Target, a phage protein (possibly a single domain of it): MHQNNLIYKGYRLTAKVSRAGGAIQLEAQPSGPVFTASITVVQAGAVQEGGDEYPVPQFAEGGFVYSPREAVHAAILHGREIVDGLTNTPS

Starting binder, a nanobody: EVQLLESGGGLVQAGDSLRLSCAASGRTSSILDIGWFRQAPGKEREFVAAIYWRAGVAYYADSVKGRFTISRDNAKNTVYLQMNSLKPEDTAIYYCAAKLRGRSSGGFTPESYDYWGQGTQVTVSS

In silico complex, binder last:
Amino acid sequence: MHQNNLIYKGYRLTAKVSRAGGAIQLEAQPSGPVFTASITVVQAGAVQEGGDEYPVPQFAEGGFVYSPREAVHAAILHGREIVDGLTNTPS
Amino acid sequence: EVQLLESGGGLVQAGDSLRLSCAASGRTSSILDIGWFRQAPGKEREFVAAIYWRAGVAYYADSVKGRFTISRDNAKNTVYLQMNSLKPEDTAIYYCAAKLRGRSSGGFTPESYDYWGQGTQVTVSS
Repeated sequence: MHQNNLIYKGYRLTAKVSRAGGAIQLEAQPSGPVFTASITVVQAGAVQEGGDEYPVPQFAEGGFVYSPREAVHAAILHGREIVDGLTNTPS
Repeated sequence: EVQLLESGGGLVQAGDSLRLSCAASGRTSSILDIGWFRQAPGKEREFVAAIYWRAGVAYYADSVKGRFTISRDNAKNTVYLQMNSLKPEDTAIYYCAAKLRGRSSGGFTPESYDYWGQGTQVTVSS
């Protein structure tokens, strides 16, 4: 179980979960809260400047999930893809 | 303090290919990603593709997946949009835009991008 961060190949990945509920005007609208996330990527041990925050494609075009755990999982998976690109290595 | 210059637009026929270029200058180390957007007459700007400046990971709008490829030449600080199998519906002014590091993500909406090029016209005739 990963709460919302992970050290991966020398980077700290931190999922930033956002909650929205009842406000979405879509067909078959959910009645409870929905969740999205972004992912922050910072090189471990870097000078404090905060991280780079990236959108998660699953959520960037209106997607969502029904639990915060699912949102974190999607964000961390995307963060690993970003770090693999930064380090030029396969996952 | 980032400047972007698009080039490569033109008039082509349906089924043809074009390659657009976006040359970045200034404080390019500040860039999180470069995105391509397009705007047809009477319509709002829409997302086409983006590439993360450092990571090189790309993302595409559904309408262009499989036909368009975004890439970056690290040595030239230039991002390319290879557009294959062009359709009349792809006719638009194409803009590149830069999103800076250190901001909220904002997804791939025009409002989340900080610097914009002047645009280059792509016209696809049937």

The site spans a target strand carrying D52, E53 and Y54, the following stretch from P55 to E61, and a helical face from H78 to L86. The nanobody's CDR1 meets the strand, CDR2 reaches across to the helix, and CDR3 lies along D52 to A60. Numbering is sequential along each chain, with no antibody scheme applied.

All structures and effects on binding here are a model's educated guesses, not measurements. Each mutant is built on, and compared with, the best design so far, called the parent.

## Mutant 1

The variant with Y to M at position 52, Y to W at 59 and S to F at 105 is predicted to be strongly affinity-lowering. In CDR2, Y52 packs against the target's Y54, H78 and I82 and hydrogen-bonds to H78 and the P55 backbone, while Y59 touches P57 and E61. In CDR3, S105 lies along E53 to P55. The mutant has no reliable pose, so lost hydrogen bonds and added bulk are only possible causes.

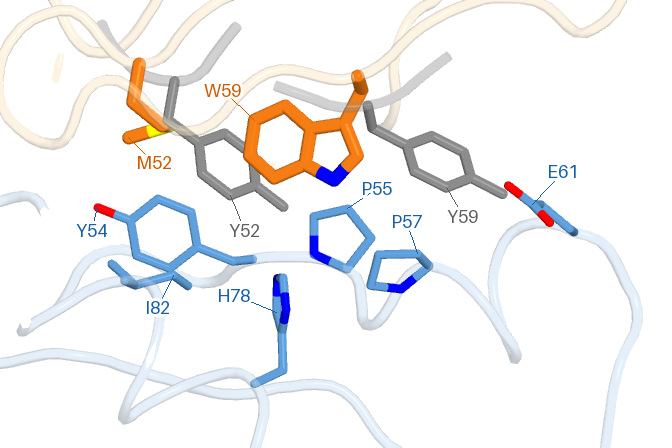
Y to M at 52 and Y to W at 59 near target Y54, P57, E61 and H78, with old side chains gray, new ones orange and target residues blue. The close-ups each come from a single predicted structure, whose polar contacts are dashed; the discussion ignores those that don't recur across predictions.

## Mutant 2

L to V at position 32, Y to E at 59 and G to D at 107 are computed to be very unfavorable together. The parent's L32, in CDR1, rests on the target's D52 and Y54, and its G107 grazes P55 and A60. The model cannot place the mutant with confidence. New negative charges may suit this acidic surface poorly, especially next to the target's E61.

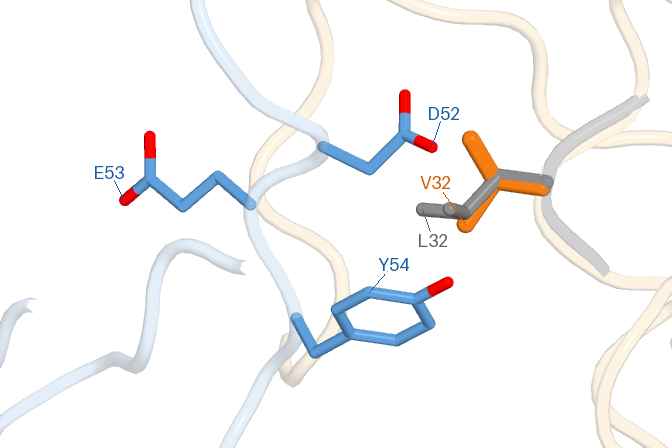
L to V at 32, laid onto the parent's pose, beside target D52, E53 and Y54.

## Mutant 3

With G to W at position 106, G to Y at 107 and F to Y at 108, predicted affinity rises. Where CDR3's G106 has no stable contact, W106 covers the target's strand residues K16, V17, S18, A37 and S38 and hydrogen-bonds to E53. Y107 settles against A60. Y108 keeps phenylalanine's contacts with P55 and A60 and adds a backbone-to-backbone hydrogen bond with A60, while S105 leaves E53.

Aromatic rings offer surface that glycine lacks, which plausibly explains the gain, though credit belongs to the set. This becomes the parent.

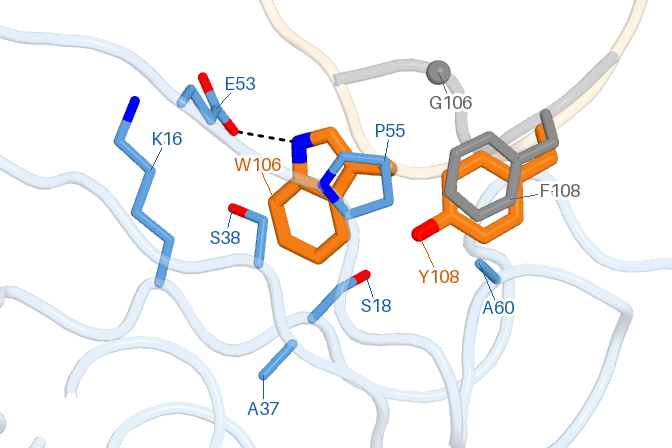
G to W at 106 and F to Y at 108, with target K16, S18, S38, E53, P55 and A60.

## Mutant 4

Y to H at position 52 is predicted to enhance affinity. Histidine keeps the packing on the target's Y54 and I82 but gives up tyrosine's contact and hydrogen bond with H78. Elsewhere, the binder's Y59 gains contact with E61. The smaller ring may let CDR2 seat more comfortably, and the substitution is carried forward.

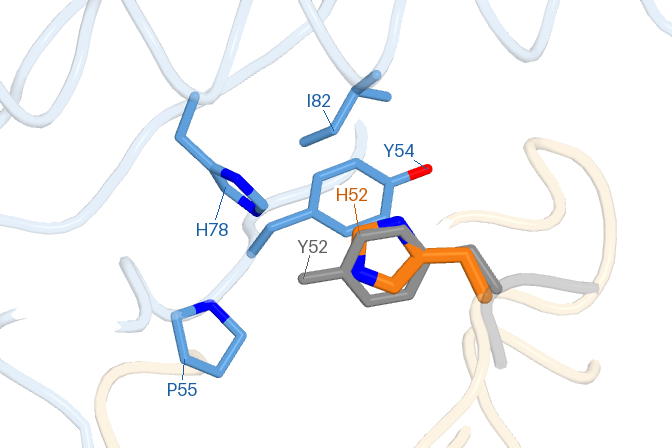
Y to H at 52 among target Y54, P55, H78 and I82.

## Mutant 5

Y to I at position 59 with S to T at 112 is modelled as favorable. Y59 touches the target's P57 and E61, hydrogen-bonding to the backbone of the former and to the latter. I59 keeps only the P57 packing, a natural nonpolar match. CDR3 position 112 makes no lasting contact either way, and Y108 loses its backbone bond to A60. These contacts do not account for the gain. Both substitutions enter the parent.

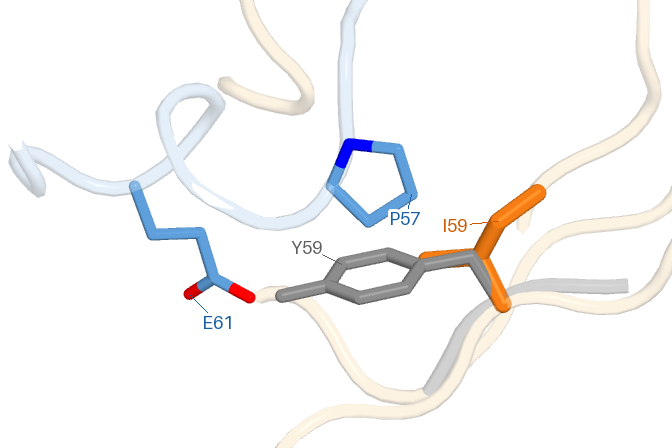
Y to I at 59 beside target P57 and E61.

## Mutant 6

Changing Y to F at position 108 makes predicted affinity fall sharply. Y108 sits on the target's P55 and A60, and removing just its hydroxyl leaves no dependable pose. The starting design binds in the model with phenylalanine here, so the preference seems to depend on the surrounding substitutions. No hydrogen bond from the hydroxyl to the target explains it.

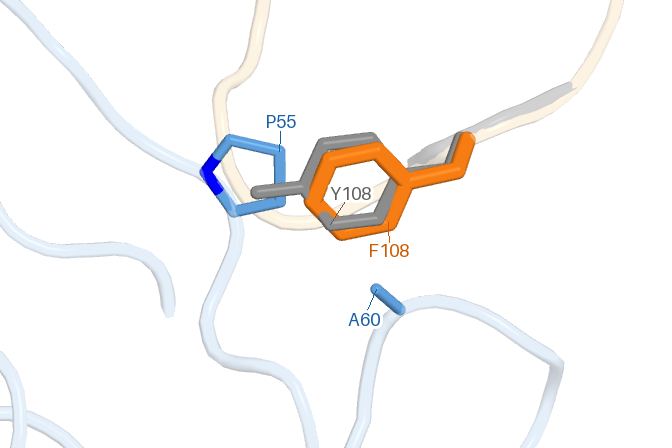
Y to F at 108, laid onto the parent's pose, near target P55 and A60.

## Mutant 7

The variant with K to V at position 99 and W to I at 106 is expected to bind far more weakly. In CDR3, K99 only brushes the target's P55, and V99 has no consistent contact. I106 merely grazes P55, abandoning tryptophan's hold on K16, S18, A37 and S38 and its hydrogen bond to E53. Losing the broad indole is the likelier cause, and a new bond from the binder's H52 to H78 does not compensate.

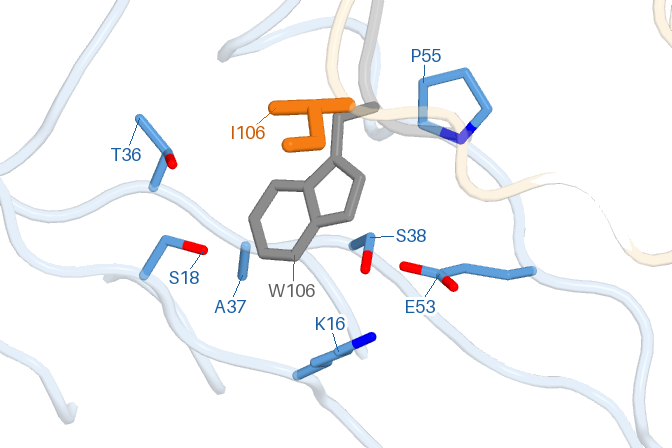
W to I at 106, with target K16, S18, A37, S38, E53 and P55.

## Mutant 8

A to I at position 55 with Y to M at 107 is highly unfavorable in the prediction. CDR2's A55 nestles against the target helix at I82, G85 and L86, and Y107 rests on A60. No convincing pose emerges. Because G85 has no side chain, the helix can approach closely, and a branched isoleucine may not fit.

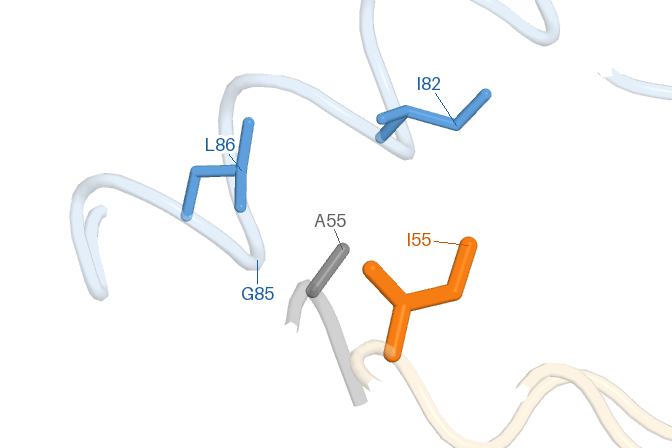
A to I at 55 facing target I82, G85 and L86.

## Mutant 9

After A to L at position 55 and I to A at 59, computed affinity drops steeply. The binder's placement is again uncertain. Leucine may crowd the target helix around G85, while alanine would offer P57 less surface than isoleucine does. Neither effect is isolated.

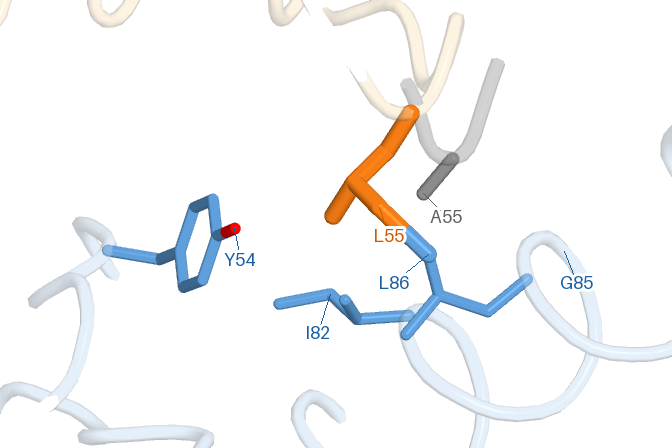
A to L at 55 near target Y54, I82, G85 and L86.

## Mutant 10

L to V at position 32, on its own, is predicted to be strongly affinity-lowering. Valine still touches the target's D52 and Y54, but the binder's R101 loses its packing on D52, and framework residue F47 loses E61. The shorter side chain may subtly alter how the whole nanobody sits.

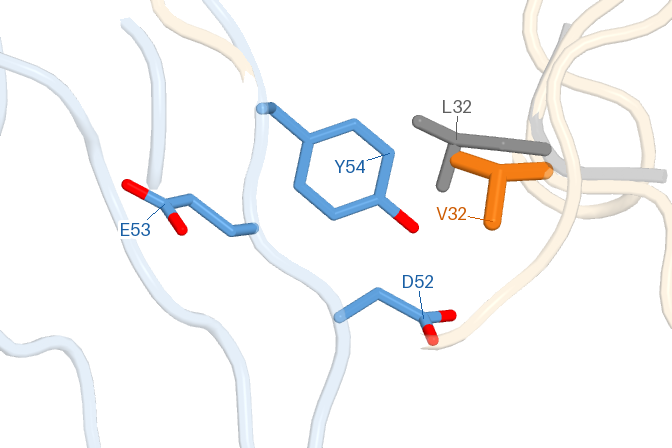
L to V at 32 against target D52, E53 and Y54.

## Mutant 11

S to A at position 104 with Y to W at 108 is computed to be very unfavorable, and the pose is unresolved. Alanine cannot make the side-chain hydrogen bond that serine can offer the target's E53, the partner of CDR3's S104. Tryptophan may also be too large for Y108's place on P55 and A60.

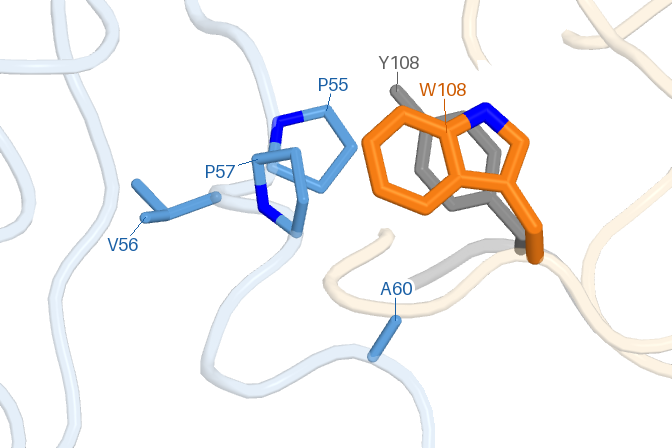
Y to W at 108 near target P55, V56, P57 and A60.

## Mutant 12

With L to F at position 32 and W to S at 106, predicted affinity falls a long way. F32 keeps the target's D52 and Y54, but S106 only skims P55, giving up the strand patch and the E53 hydrogen bond.

Other contacts rearrange: Y107 packs on P55 and bonds to its backbone, Y108 trades P55 for E61, F47 leaves E61, and H52 leaves I82. As with isoleucine, the missing indole is a plausible cause.

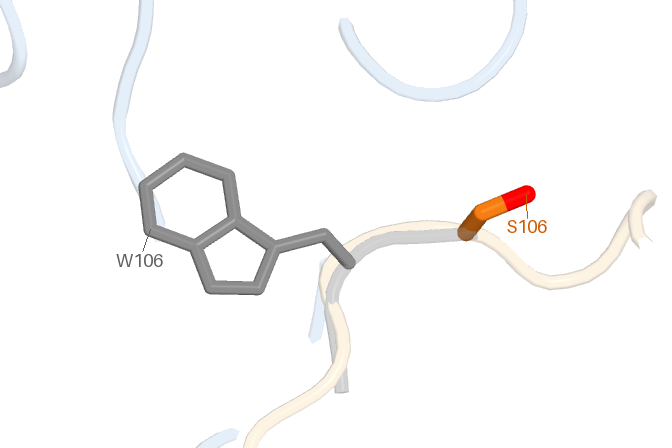
W to S at 106, with the parent laid onto the mutant's pose and no target residue near enough to draw.

## Mutant 13

The variant with V to N at position 57 and S to V at 105 is modelled as binding much more weakly. In the parent, CDR2's V57 leans on the target's E81 and S105 on P55. The mutant finds no trustworthy pose. Asparagine replaces a nonpolar surface at the helix and valine adds branching within CDR3, so either could be responsible.

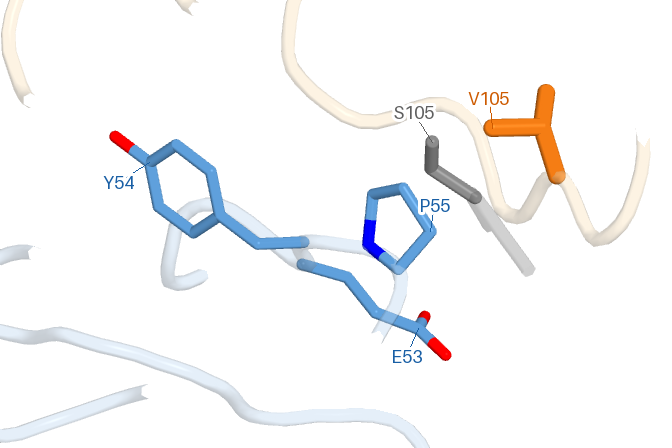
S to V at 105 beside target E53, Y54 and P55.

## Mutant 14

S to G at position 105, Y to F at 107 and Y to L at 108 make a markedly unfavorable set in the model. G105 has only glancing contact with the target's S38 and E53 to P55, and F107 with P55, F59, A60 and G62. L108 retains P55 and A60, and H52 gains a hydrogen bond to H78. CDR3 appears to sit more loosely, perhaps helped by glycine's flexibility.

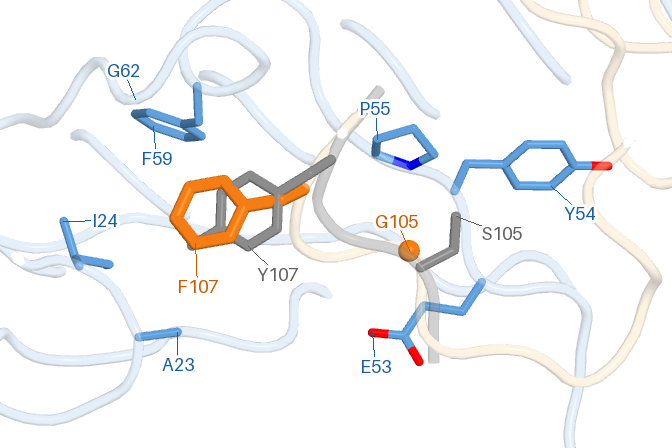
S to G at 105 and Y to F at 107, with target E53, Y54, P55, F59 and G62.

## Mutant 15

R to Y at position 101 and Y to F at 107 bring a large fall in predicted affinity. CDR3's R101 forms a salt bridge with the target's D52, whereas neutral Y101 can only pack there. F107 keeps A60, but the pose shifts and L32 loses D52. The broken charge pair is the more obvious suspect, though it is not tested alone.

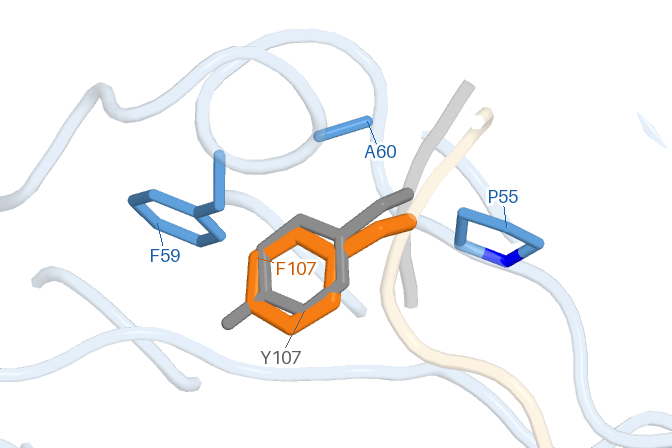
Y to F at 107 near target P55, F59 and A60.

## Mutant 16

S to R at position 105 is predicted to lower affinity. Serine packs on the target's P55, while arginine hardly reaches it and forms no salt bridge with nearby E53. V57 gains I82 and W106 a hydrogen bond to S38, without offsetting the loss. A long side chain seems poorly accommodated here.

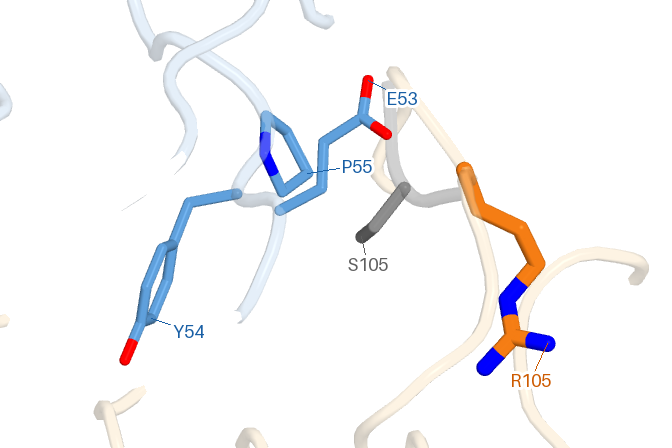
S to R at 105 by target E53, Y54 and P55.

## Mutant 17

H to E at position 52 has essentially no computed effect. Glutamate keeps the packing on the target's Y54 and I82 and adds a hydrogen bond to H78. The cost of partly burying a charge may cancel that bond's benefit. The parent keeps histidine.

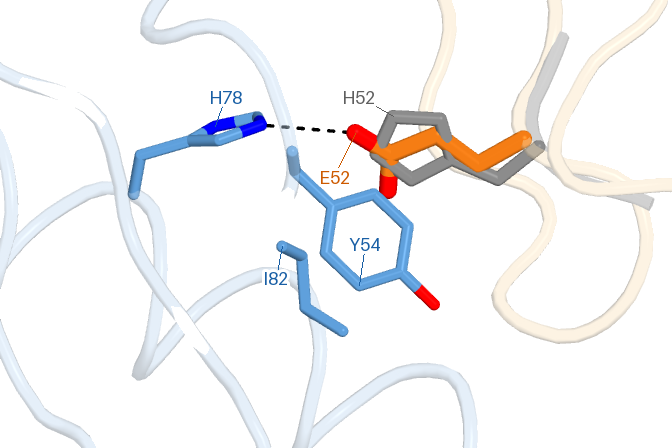
H to E at 52 among target Y54, H78 and I82.

## Mutant 18

When S changes to P at position 105, expected affinity falls. Proline packs on the target's S38, E53 and Y54 instead of P55, and V57 gains I82, but both S104 and W106 lose their hydrogen bonds to E53. Proline's constrained backbone probably pulls these neighbors out of line.

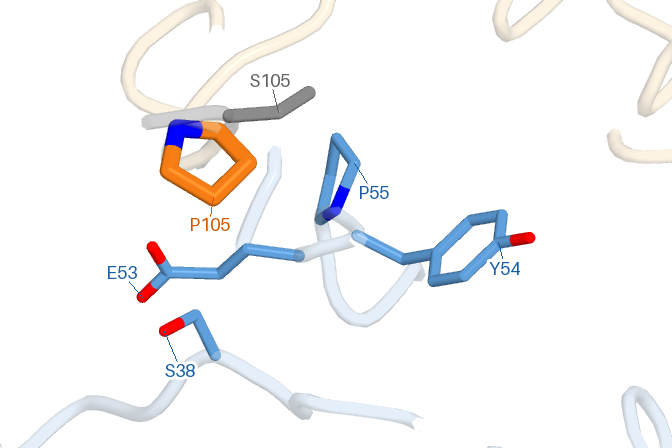
S to P at 105, with target S38, E53, Y54 and P55.

## Mutant 19

The variant with L to V at position 32, V to P at 57 and K to N at 99 is predicted to be strongly affinity-lowering. It cannot be positioned reliably. V32 is already costly alone, and proline may distort CDR2 where V57 meets the target's E81. The effect of replacing K99, at the fringe near P55, is unknown.

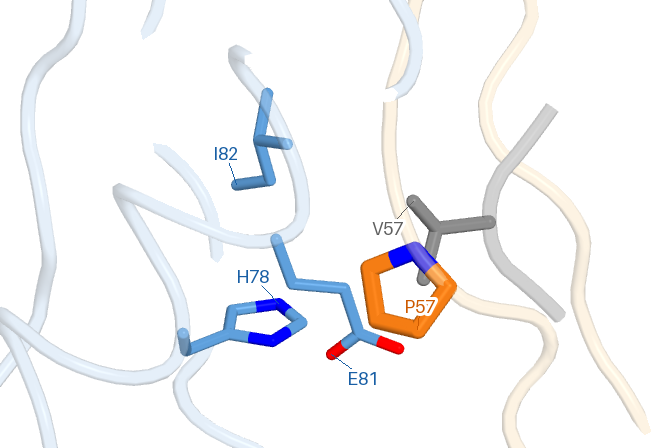
V to P at 57, laid onto the parent's pose, near target H78, E81 and I82.

## The resulting design

Mutant 5 is the best overall: EVQLLESGGGLVQAGDSLRLSCAASGRTSSILDIGWFRQAPGKEREFVAAIHWRAGVAIYADSVKGRFTISRDNAKNTVYLQMNSLKPEDTAIYYCAAKLRGRSSWYYTPETYDYWGQGTQVTVSS

It differs from the start by H52, I59, W106, Y107, Y108 and T112. It is predicted to bind far better, with a confidently modelled interface.

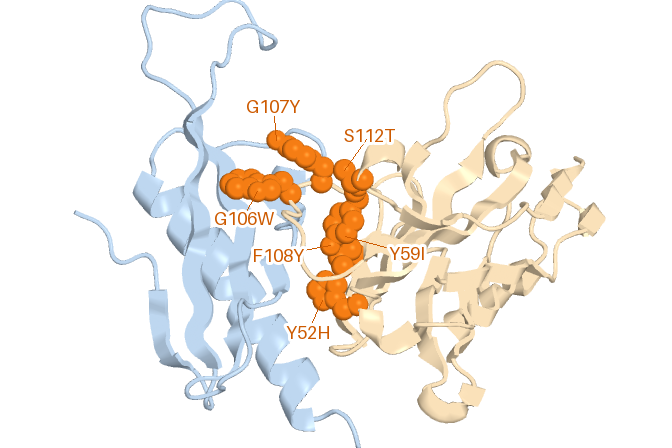
The final complex, with the target pale blue, the binder pale orange and the substituted side chains as orange spheres.

## What this target wants

The predictions favor an aromatic CDR3, with W106 spread over the target's K16, S18, A37 and S38, Y107 on A60, and Y108 on P55 and A60. The target's acidic strand is served by R101 pairing with D52 and by S104 and W106 hydrogen-bonding to E53. Between those two, serine at 105 fares better than arginine or proline.

In CDR1, leucine at 32 is preferred to valine against D52 and Y54. In CDR2, the model favors a medium-sized polar residue at 52, histidine or glutamate, on Y54 and I82. The best design also has a small alanine at 55 facing G85, valine at 57 on E81, and isoleucine at 59 on P57.

The clearest things to avoid are valine at 32, phenylalanine at 108 in this loop, and arginine or proline at 105. Enlarging 55, shrinking 106 and removing the charge at 101 also look costly, though that evidence comes only from combined substitutions. An extra hydrogen bond to the target's H78 is no guarantee of better predicted binding.